Changing a minibinder against a Holdemania protein

The target is the transposase putative helix-turn-helix domain-containing protein from Holdemania.

Target sequence: MIMNVKITCFPTLSQRRQLCALSHSAAQFREELFDAMIHHPHLIEDAPLPDVYQSLPTAMLQQVWKQAQRMKLGTKRDQYRIRHTLPSCQWKRTEMEVRENQLVLDSITQPIYYIAPVAQRHLMNQGEVVKITLKEAEDQWAAVLCLLIDERKKELPNVEKPGAVKG

Starting minibinder: MSKEEAKRILLRILANLLKPVKKANAKDPTEESYKEMKKVMYGIAKSYAKEYPDLVTLKEVIEVVREVLRS

A model of the two together, with the target as the first chain:
């Protein structure tokens, strides 16, 4: 089962600058992908990732690839909207570690601190975090954690039957 | 901008960064959540001192935490 949990995080000024740099770098790469999809569509899948984009998390590369495809296949309104929206900062399982009150994220020099309410903490303990997205709204920062919960590991009566199939 | 002015700005920014941590704990505070809040506030402050070692000291950032806790 997959579900999202939202927690409050507190990046420092330097970390906010690093996050902003990732989003702008991803937006620049999206523009280059879009241009390549139009002018060199048969070569784009084999092209190596330029060195300047090597610090982008894989989740962000996947995000902007899809956005560039939507810019090509969508309406002029879709293209305009995507071009005026910064990509979200995202990390997958191998690019991050969730600690008790710290998010350790690739390309961010120090852990980002967070607080999770008890309900969110319980959900985080029941599952594995497979993706983190950082978002800013109204000068507040949140982390959206994508949780993978194995239903056989749930503490529910119907999942603890020993020998339901075998012992 | 002078070093002294930059220090004052950085310490004010830190205080403003710490206030939301305190606010996040305010709805239904427990002894456990208060300890967590303090742990996070001190962690942020210590990271801040590492980021600006020429402008702010560990002692100064810890005092900002204490001021925010008292407010």
């Amino acid at each position: 089962m997959i579900m999202n949990v939202k927690i409050t995080c507190f990046p420092t000024l330097s970390q906010r600058r690093q996050l902003c740099a990732l989003s702008h770098s991803a937006a620049q790469f999206r523009e280059e992908l879009f241009d390549a999809m139009i002018h060199h569509p048969h070569l784009i899948e084999d092209a190596p990732l330029p060195d300047v984009y090597q610090s982008l998390p894989t989740a962000m590369l996947q995000q902007v690839w899809k956005q560039a495809q939507r810019m090509k296949l969508g309406t002029k309104r879709d293209q305009y909207r995507i071009r005026h929206t910064l990509p979200s900062c995202q990390w997958k399982r191998t690019e991050m570690e969730v600690r008790e009150n710290q998010l350790v994220l690739d390309s961010i020099t120090q852990p980002i601190y967070y607080i999770a309410p008890v309900a969110q903490r319980h959900l985080m303990n029941q599952g594995e975090v497979v993706k983190i997205t950082l978002k800013e709204a109204e000068d507040q920062w949140a982390a959206v954690l994508c949780l993978l919960i194995d239903e056989r590991k749930k503490e529910l009566p119907n999942v603890e039957k020993p020998g339901a199939v075998k012992g | 901008m002078s070093k002294e002015e930059a220090k004052r700005i950085l310490l004010r920014i830190l205080a403003n960064l710490l206030k939301p941590v305190k606010k996040a704990n305010a709805k239904d505070p427990t002894e456990e959540s208060y300890k967590e809040m303090k742990k996070v506030m001190y962690g942020i402050a210590k990271s801040y001192a590492k980021e600006y070692p020429d402008l702010v000291t560990l002692k100064e950032v810890i005092e900002v935490v204490r001021e925010v806790l008292r407010s």

All structures and binding effects described here are computed predictions, and none has been measured.

1. The starting design is the baseline, and V21->A and A24->G shrink two side chains in its helix 1. V21 rests against target F10, while A24 has no lasting target contact. The pair is predicted to be severely damaging, with no reliable bound structure. Alanine offers the aromatic ring less surface and glycine tends to loosen a helix, so either change could be responsible.

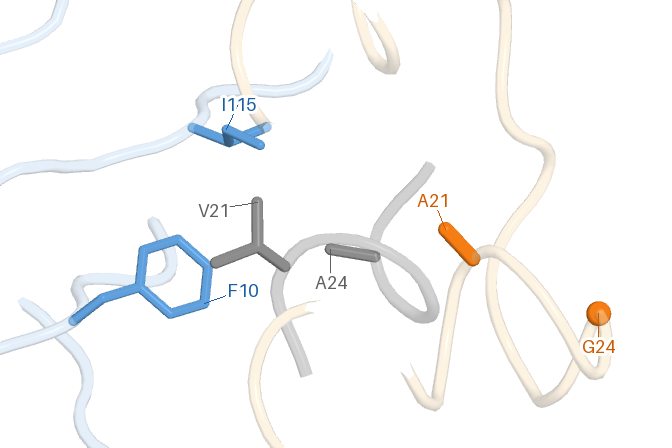
V21->A and A24->G near target F10 and I115, with old side chains in gray, new ones in orange and target residues in blue. Dashes in these pictures mark polar contacts in a single prediction; a bond that most other predictions lack is treated as absent in the text.

2. This mutant combines L17->K in helix 1 with E51->L in helix 2. Binder L17 grazes target F10, P11, T12 and R16; E51 hydrogen-bonds to target T12 and lies against T12 and S14. The prediction is strongly damaging, and the binder cannot be placed with confidence. Lysine brings a charge near a nonpolar patch, and leucine's side chain cannot hydrogen-bond. Both are plausible costs.

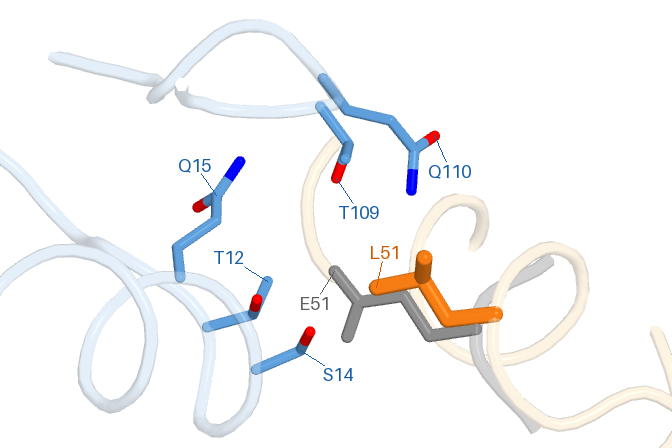
E51->L beside target T12, S14 and Q110.

3. The same binder positions now take L17->Y and E51->D, replacing the leucine near target F10 and the glutamate bonded to target T12. These changes are also predicted to be very damaging, leaving no trustworthy complex. Aspartate keeps the charge but is one carbon shorter and may not reach T12, while tyrosine may be too bulky.

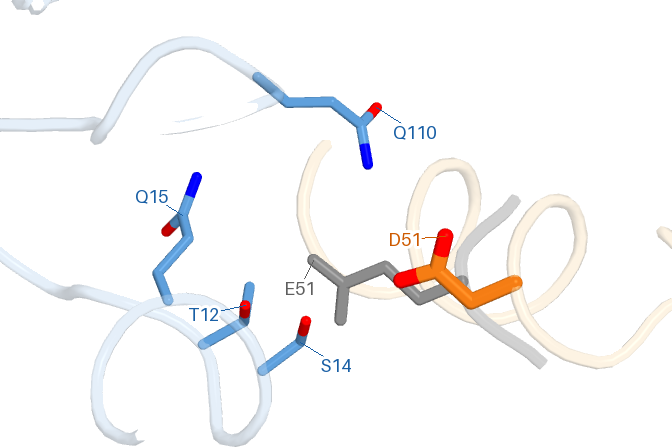
E51->D with target T12, S14, Q15 and Q110.

4. Here E51->D is paired with V40->I, both in helix 2. E51 bonds to target T12, and V40 nestles among target F10, N101, Y113 and I115. A large damaging effect is predicted, and the binding mode is uncertain. One extra carbon might crowd position 40, although the shortened acid, shared with mutant 3, could explain both results.

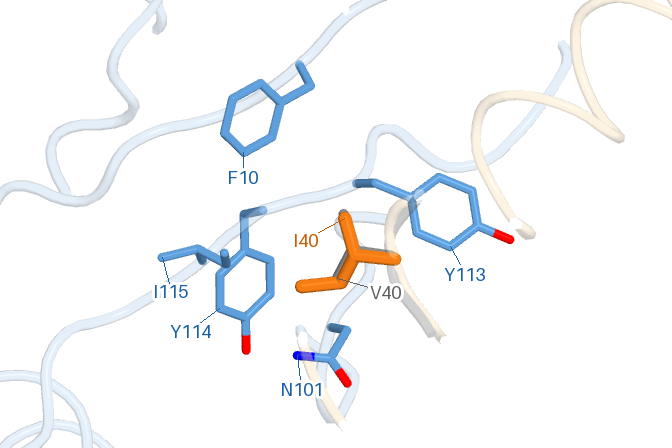
V40->I among target F10, N101, Y113 and I115.

5. V21->I and V40->W enlarge two binder valines that touch target F10, with V40 also meeting target N101, Y113 and I115. The mutant is predicted to be highly damaging and yields no dependable contacts. Tryptophan is the likelier culprit, since a space that suits valine may not hold a double ring, but neither change is tested alone.

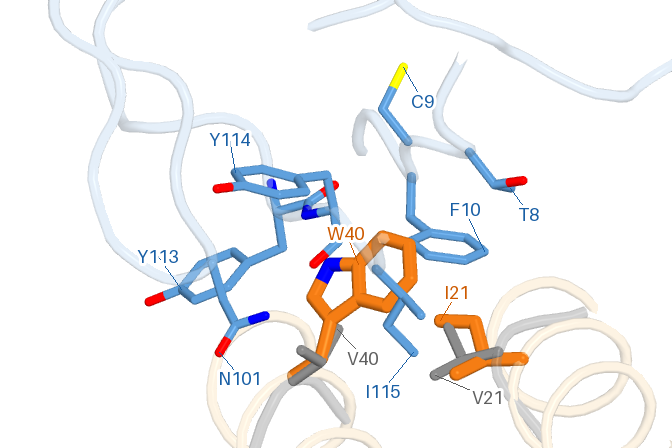
V40->W and V21->I near target F10, N101, Y113 and I115.

6. I13->P alters a helix 1 residue that brushes target L13, and I44->E alters a helix 2 residue seated on target F10 and Y113. Together they are predicted to be severely damaging. No convincing complex emerges. Proline probably disrupts the helix, and glutamate would put a charge against two aromatic rings, so either could suffice.

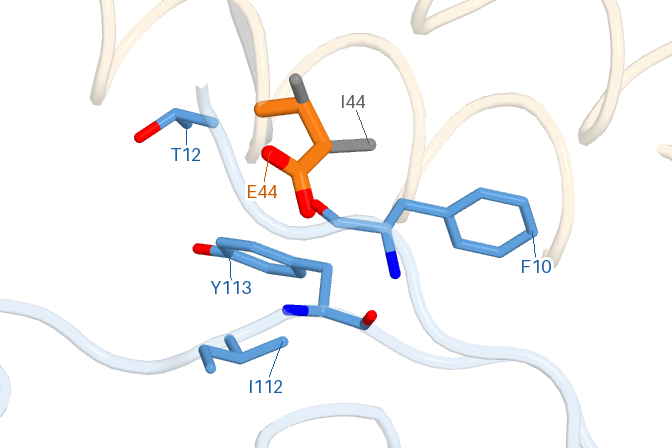
I44->E with target F10, T12, I112 and Y113.

7. The single change I9->D replaces a helix 1 side chain that has no consistent target contact. It is predicted to be advantageous. D9 forms a salt bridge with target R16, lies against target L13 and hydrogen-bonds to its backbone. Elsewhere, binder M1 meets target L13, binder I13 gains contact with target F10 as V21 loses it, and binder R12 comes close to the like-charged R16. The gain probably comes from giving that target arginine an acidic partner. This mutant becomes the baseline.

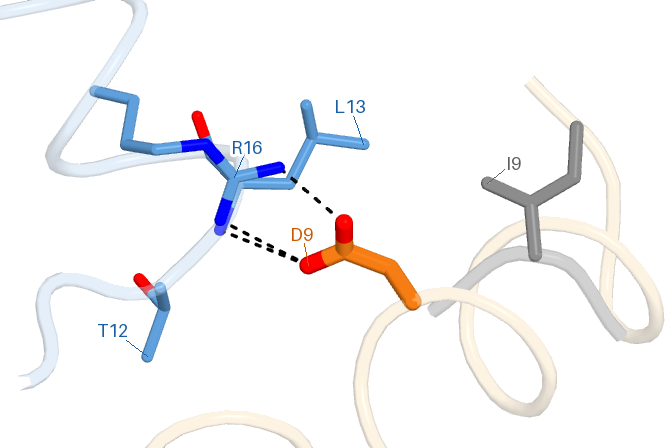
I9->D beside target T12, L13 and R16.

8. S47->F in helix 2 accompanies Y52->M in the following loop. S47 lightly touches target T12, P111 and Y113, while Y52 rests on target S14 and hydrogen-bonds to its backbone. The predicted effect is strongly damaging, with no reliable placement of the binder. Phenylalanine may be too large for the space around serine, though its effect cannot be separated from the loss of tyrosine here.

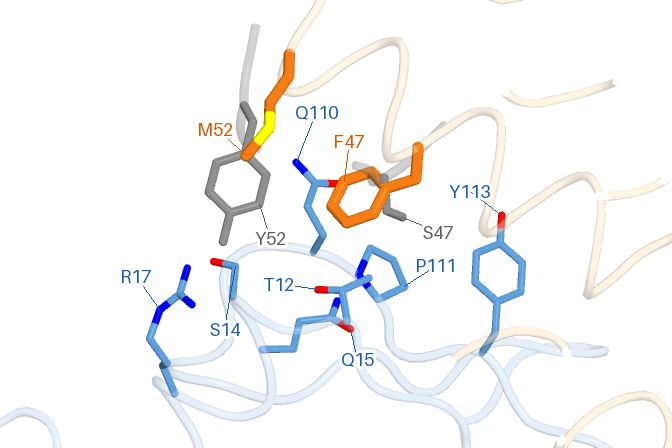
S47->F and Y52->M near target T12, S14, P111 and Y113.

9. G43->I adds a branched side chain where helix 2 just skims target Y113. On its own, this is predicted to be very damaging, and no well-defined complex results. Glycine probably lets the helix pass close to the tyrosine ring, whereas isoleucine would push the surfaces apart.

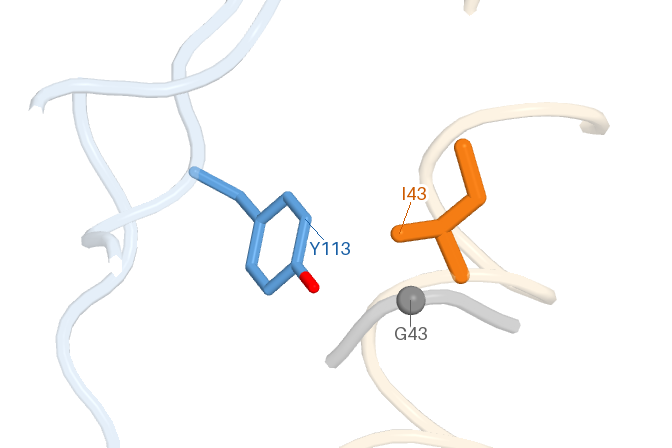
G43->I next to target Y113.

10. S33->P changes a helix 2 residue with no regular target partner. The change is predicted to be tolerated, with essentially no effect. P33 also stays clear of the target, although binder D9 no longer rests against target L13. Helices often accept proline near their beginning, which may apply here. The baseline keeps S33.

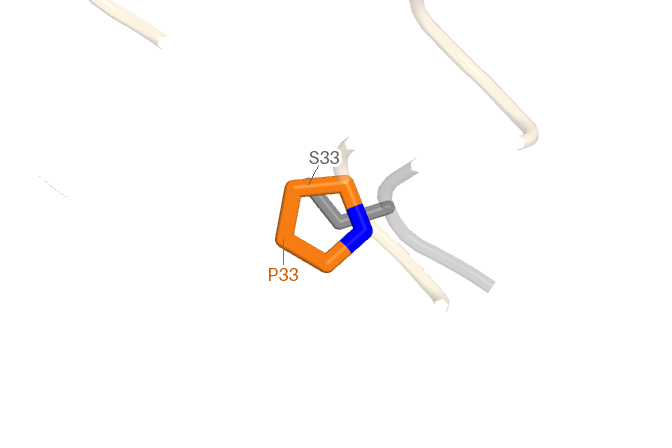
S33->P, with no target residue near enough to be drawn.

11. This mutant carries I13->V and S47->N. In the baseline, binder I13 leans on target F10, and S47 grazes target T12, P111 and Y113. The combination is predicted to be advantageous. V13 only brushes target F10, P11 and R16, but N47 lies against target Q110 and hydrogen-bonds to the backbone of P111. A modest polar side chain seems to suit this loop better than phenylalanine, though the valine may also contribute. Both changes enter the baseline.

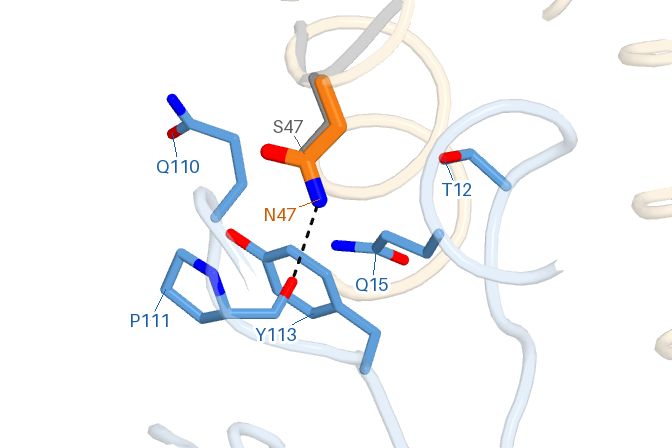
S47->N with target T12, Q110, P111 and Y113.

12. K50->I replaces a helix 2 lysine resting on target Q110, and Y52->F removes the hydroxyl from the tyrosine bonded to the backbone of target S14. In the prediction, the pair is tolerated without benefit. I50 still meets Q110, and F52 lies against target L13 and S14, suggesting that the hydrogen bond is dispensable or offset by packing. Neither change is kept.

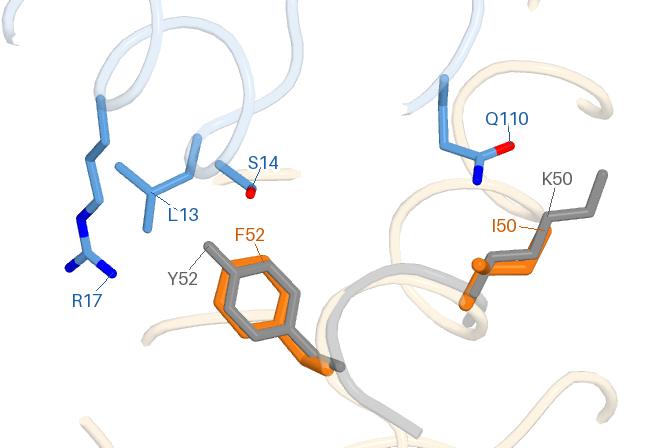
Y52->F and K50->I near target L13, S14, R17 and Q110.

13. E51->Q swaps an acid for an amide at the binder residue that hydrogen-bonds to target T12 and touches T12, S14 and Q110. It is predicted to be severely damaging. Q51 hardly reaches those residues, and the binder shifts: its V13 and L17 settle on target L13 and its V21 on target F10, while M1 and D9 leave L13 and the salt bridge to target R16 breaks. Glutamine is about as long as glutamate, so the carboxylate itself appears to anchor the binder. E51 stays.

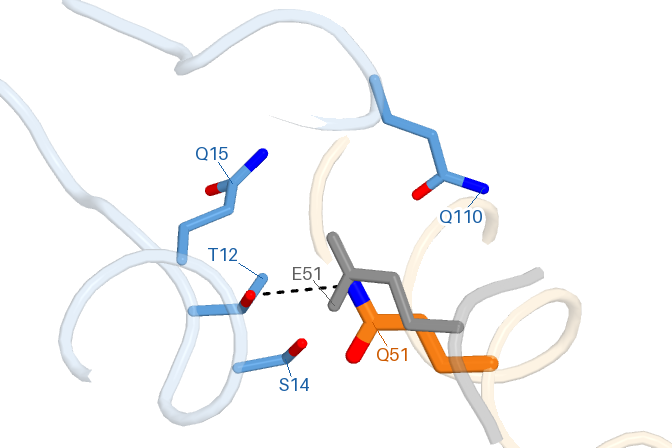
E51->Q beside target T12, S14, Q15 and Q110.

14. K39->R is combined with Y52->S. K39, in helix 2, makes a salt bridge with target E100 and a hydrogen bond to target N101, while Y52 contacts target S14. The changes are predicted to be tolerated, leaving binding about level. R39 preserves both interactions, and S52 loses steady contact with the target. Either positive side chain apparently serves at 39, and the ring at 52 seems inessential. The baseline is unchanged.

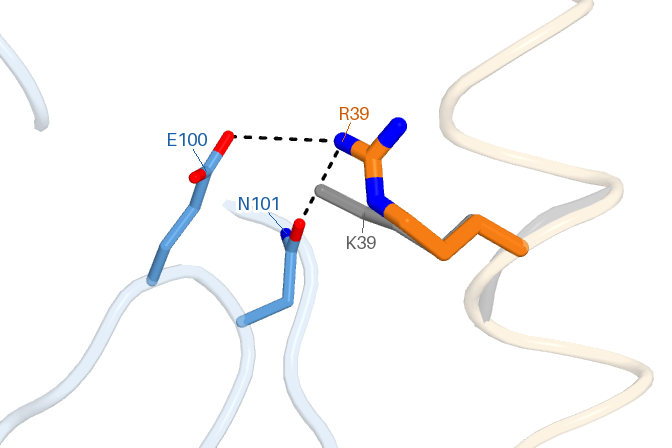
K39->R with target E100 and N101.

15. A6->L and P20->Q change two helix 1 residues, neither in steady contact with the target in the baseline. An advantageous effect is predicted. L6 brushes target L13, Q20 lies on target F10, and binder E36 gains contact with target I115. Binder D9 and K50 stop resting on target L13 and Q110 respectively, and binder N16 loses a hydrogen bond to the backbone of target D139. Replacing proline may regularize the helix while covering F10, but the leucine could share the credit. Both changes join the baseline.

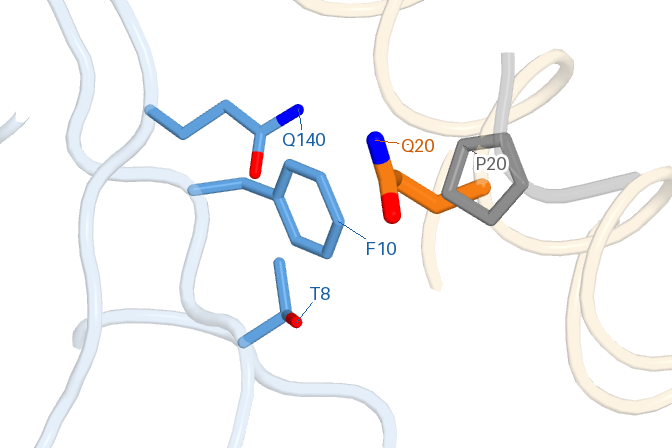
P20->Q near target T8, F10 and Q140.

16. Y48->H and Y52->W exchange two binder tyrosines for other rings. Y48, in helix 2, covers target T12 and hydrogen-bonds to the backbone of target L13; Y52 bonds to that of target S14. The mutant is predicted to be damaging and is not kept. H48 and W52 still touch T12 and S14 respectively, but both backbone bonds vanish. A new hydrogen bond from binder N16 to target Q140 apparently fails to compensate. Since mutants 12 and 14 tolerate losing the bond at 52, the likelier causes are the lost bond at 48 or tryptophan's bulk.

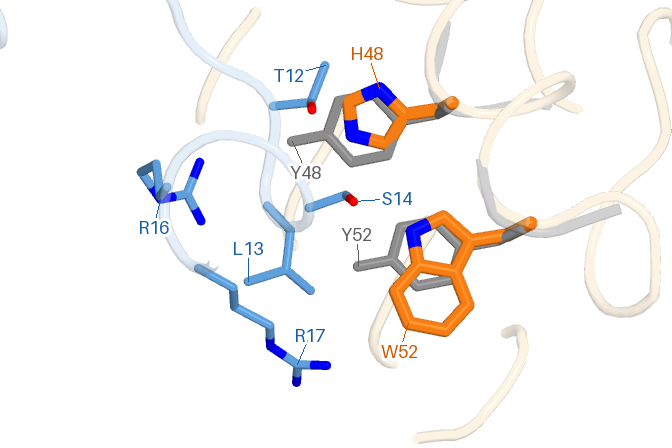
Y48->H and Y52->W beside target T12, L13 and S14.

17. D9->K reverses the binder charge paired with target R16, and E51->S shortens the residue that contacts target T12, S14 and Q110. The result is predicted to be heavily damaging. K9 touches target L13 but makes no salt bridge, and S51 hydrogen-bonds to Q110 instead of T12. Binder N47 trades Q110 for target Y113, binder V13 gains target F10, and Y48 loses its backbone bond. Removing either acid plausibly hurts, in keeping with mutants 7 and 13. The baseline stands.

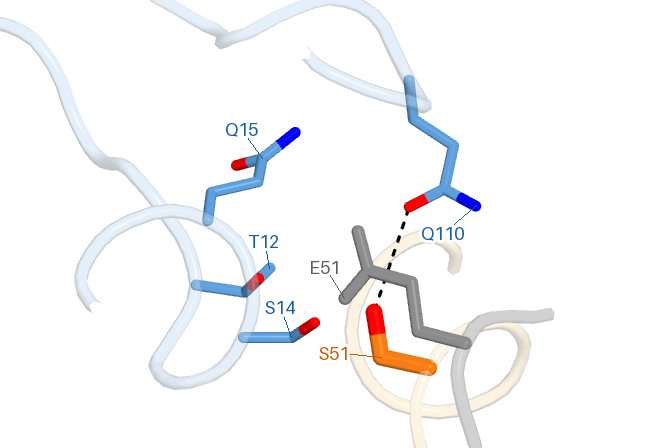
E51->S with target T12, S14, Q15 and Q110.

The best design is mutant 15, which carries A6->L, I9->D, I13->V, P20->Q and S47->N. It is predicted to bind far better than the start, and its interface is modelled with confidence.

Final sequence: MSKEELKRDLLRVLANLLKQVKKANAKDPTEESYKEMKKVMYGIAKNYAKEYPDLVTLKEVIEVVREVLRS

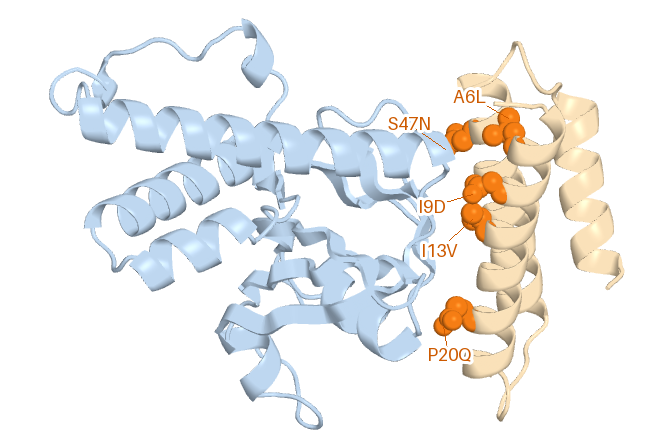
The whole final complex, with the target in pale blue, the binder in pale orange and side chains that differ from the start as orange spheres.

Against this target, the predictions favor a closely fitted nonpolar center, with binder L17, V40 and I44 covering the patch formed by target F10, Y113 and I115. Glycine at binder position 43 appears to leave room for Y113. Glutamine at 20 adds contact with F10, although its benefit is seen only together with leucine at 6.

Around that center, the predictions favor specific polar partners. The clearest are binder glutamate at 51 for target T12 and aspartate at 9 for target R16, each supported by a single change. Asparagine at 47 and tyrosine at 48 reach the target backbone at P111 and L13, with support only from paired changes. Lysine or arginine at 39 complements target E100, and binder E36 pairs with target R121 but is never varied. Binder positions 33, 50 and 52 allow some latitude.

The predictions argue most directly against neutralizing binder E51 or adding bulk at 43. Paired changes also caution against shortening E51, enlarging V40, putting a large ring at 47, placing a positive charge at 9, charging the nonpolar center, or introducing proline or glycine within helix 1.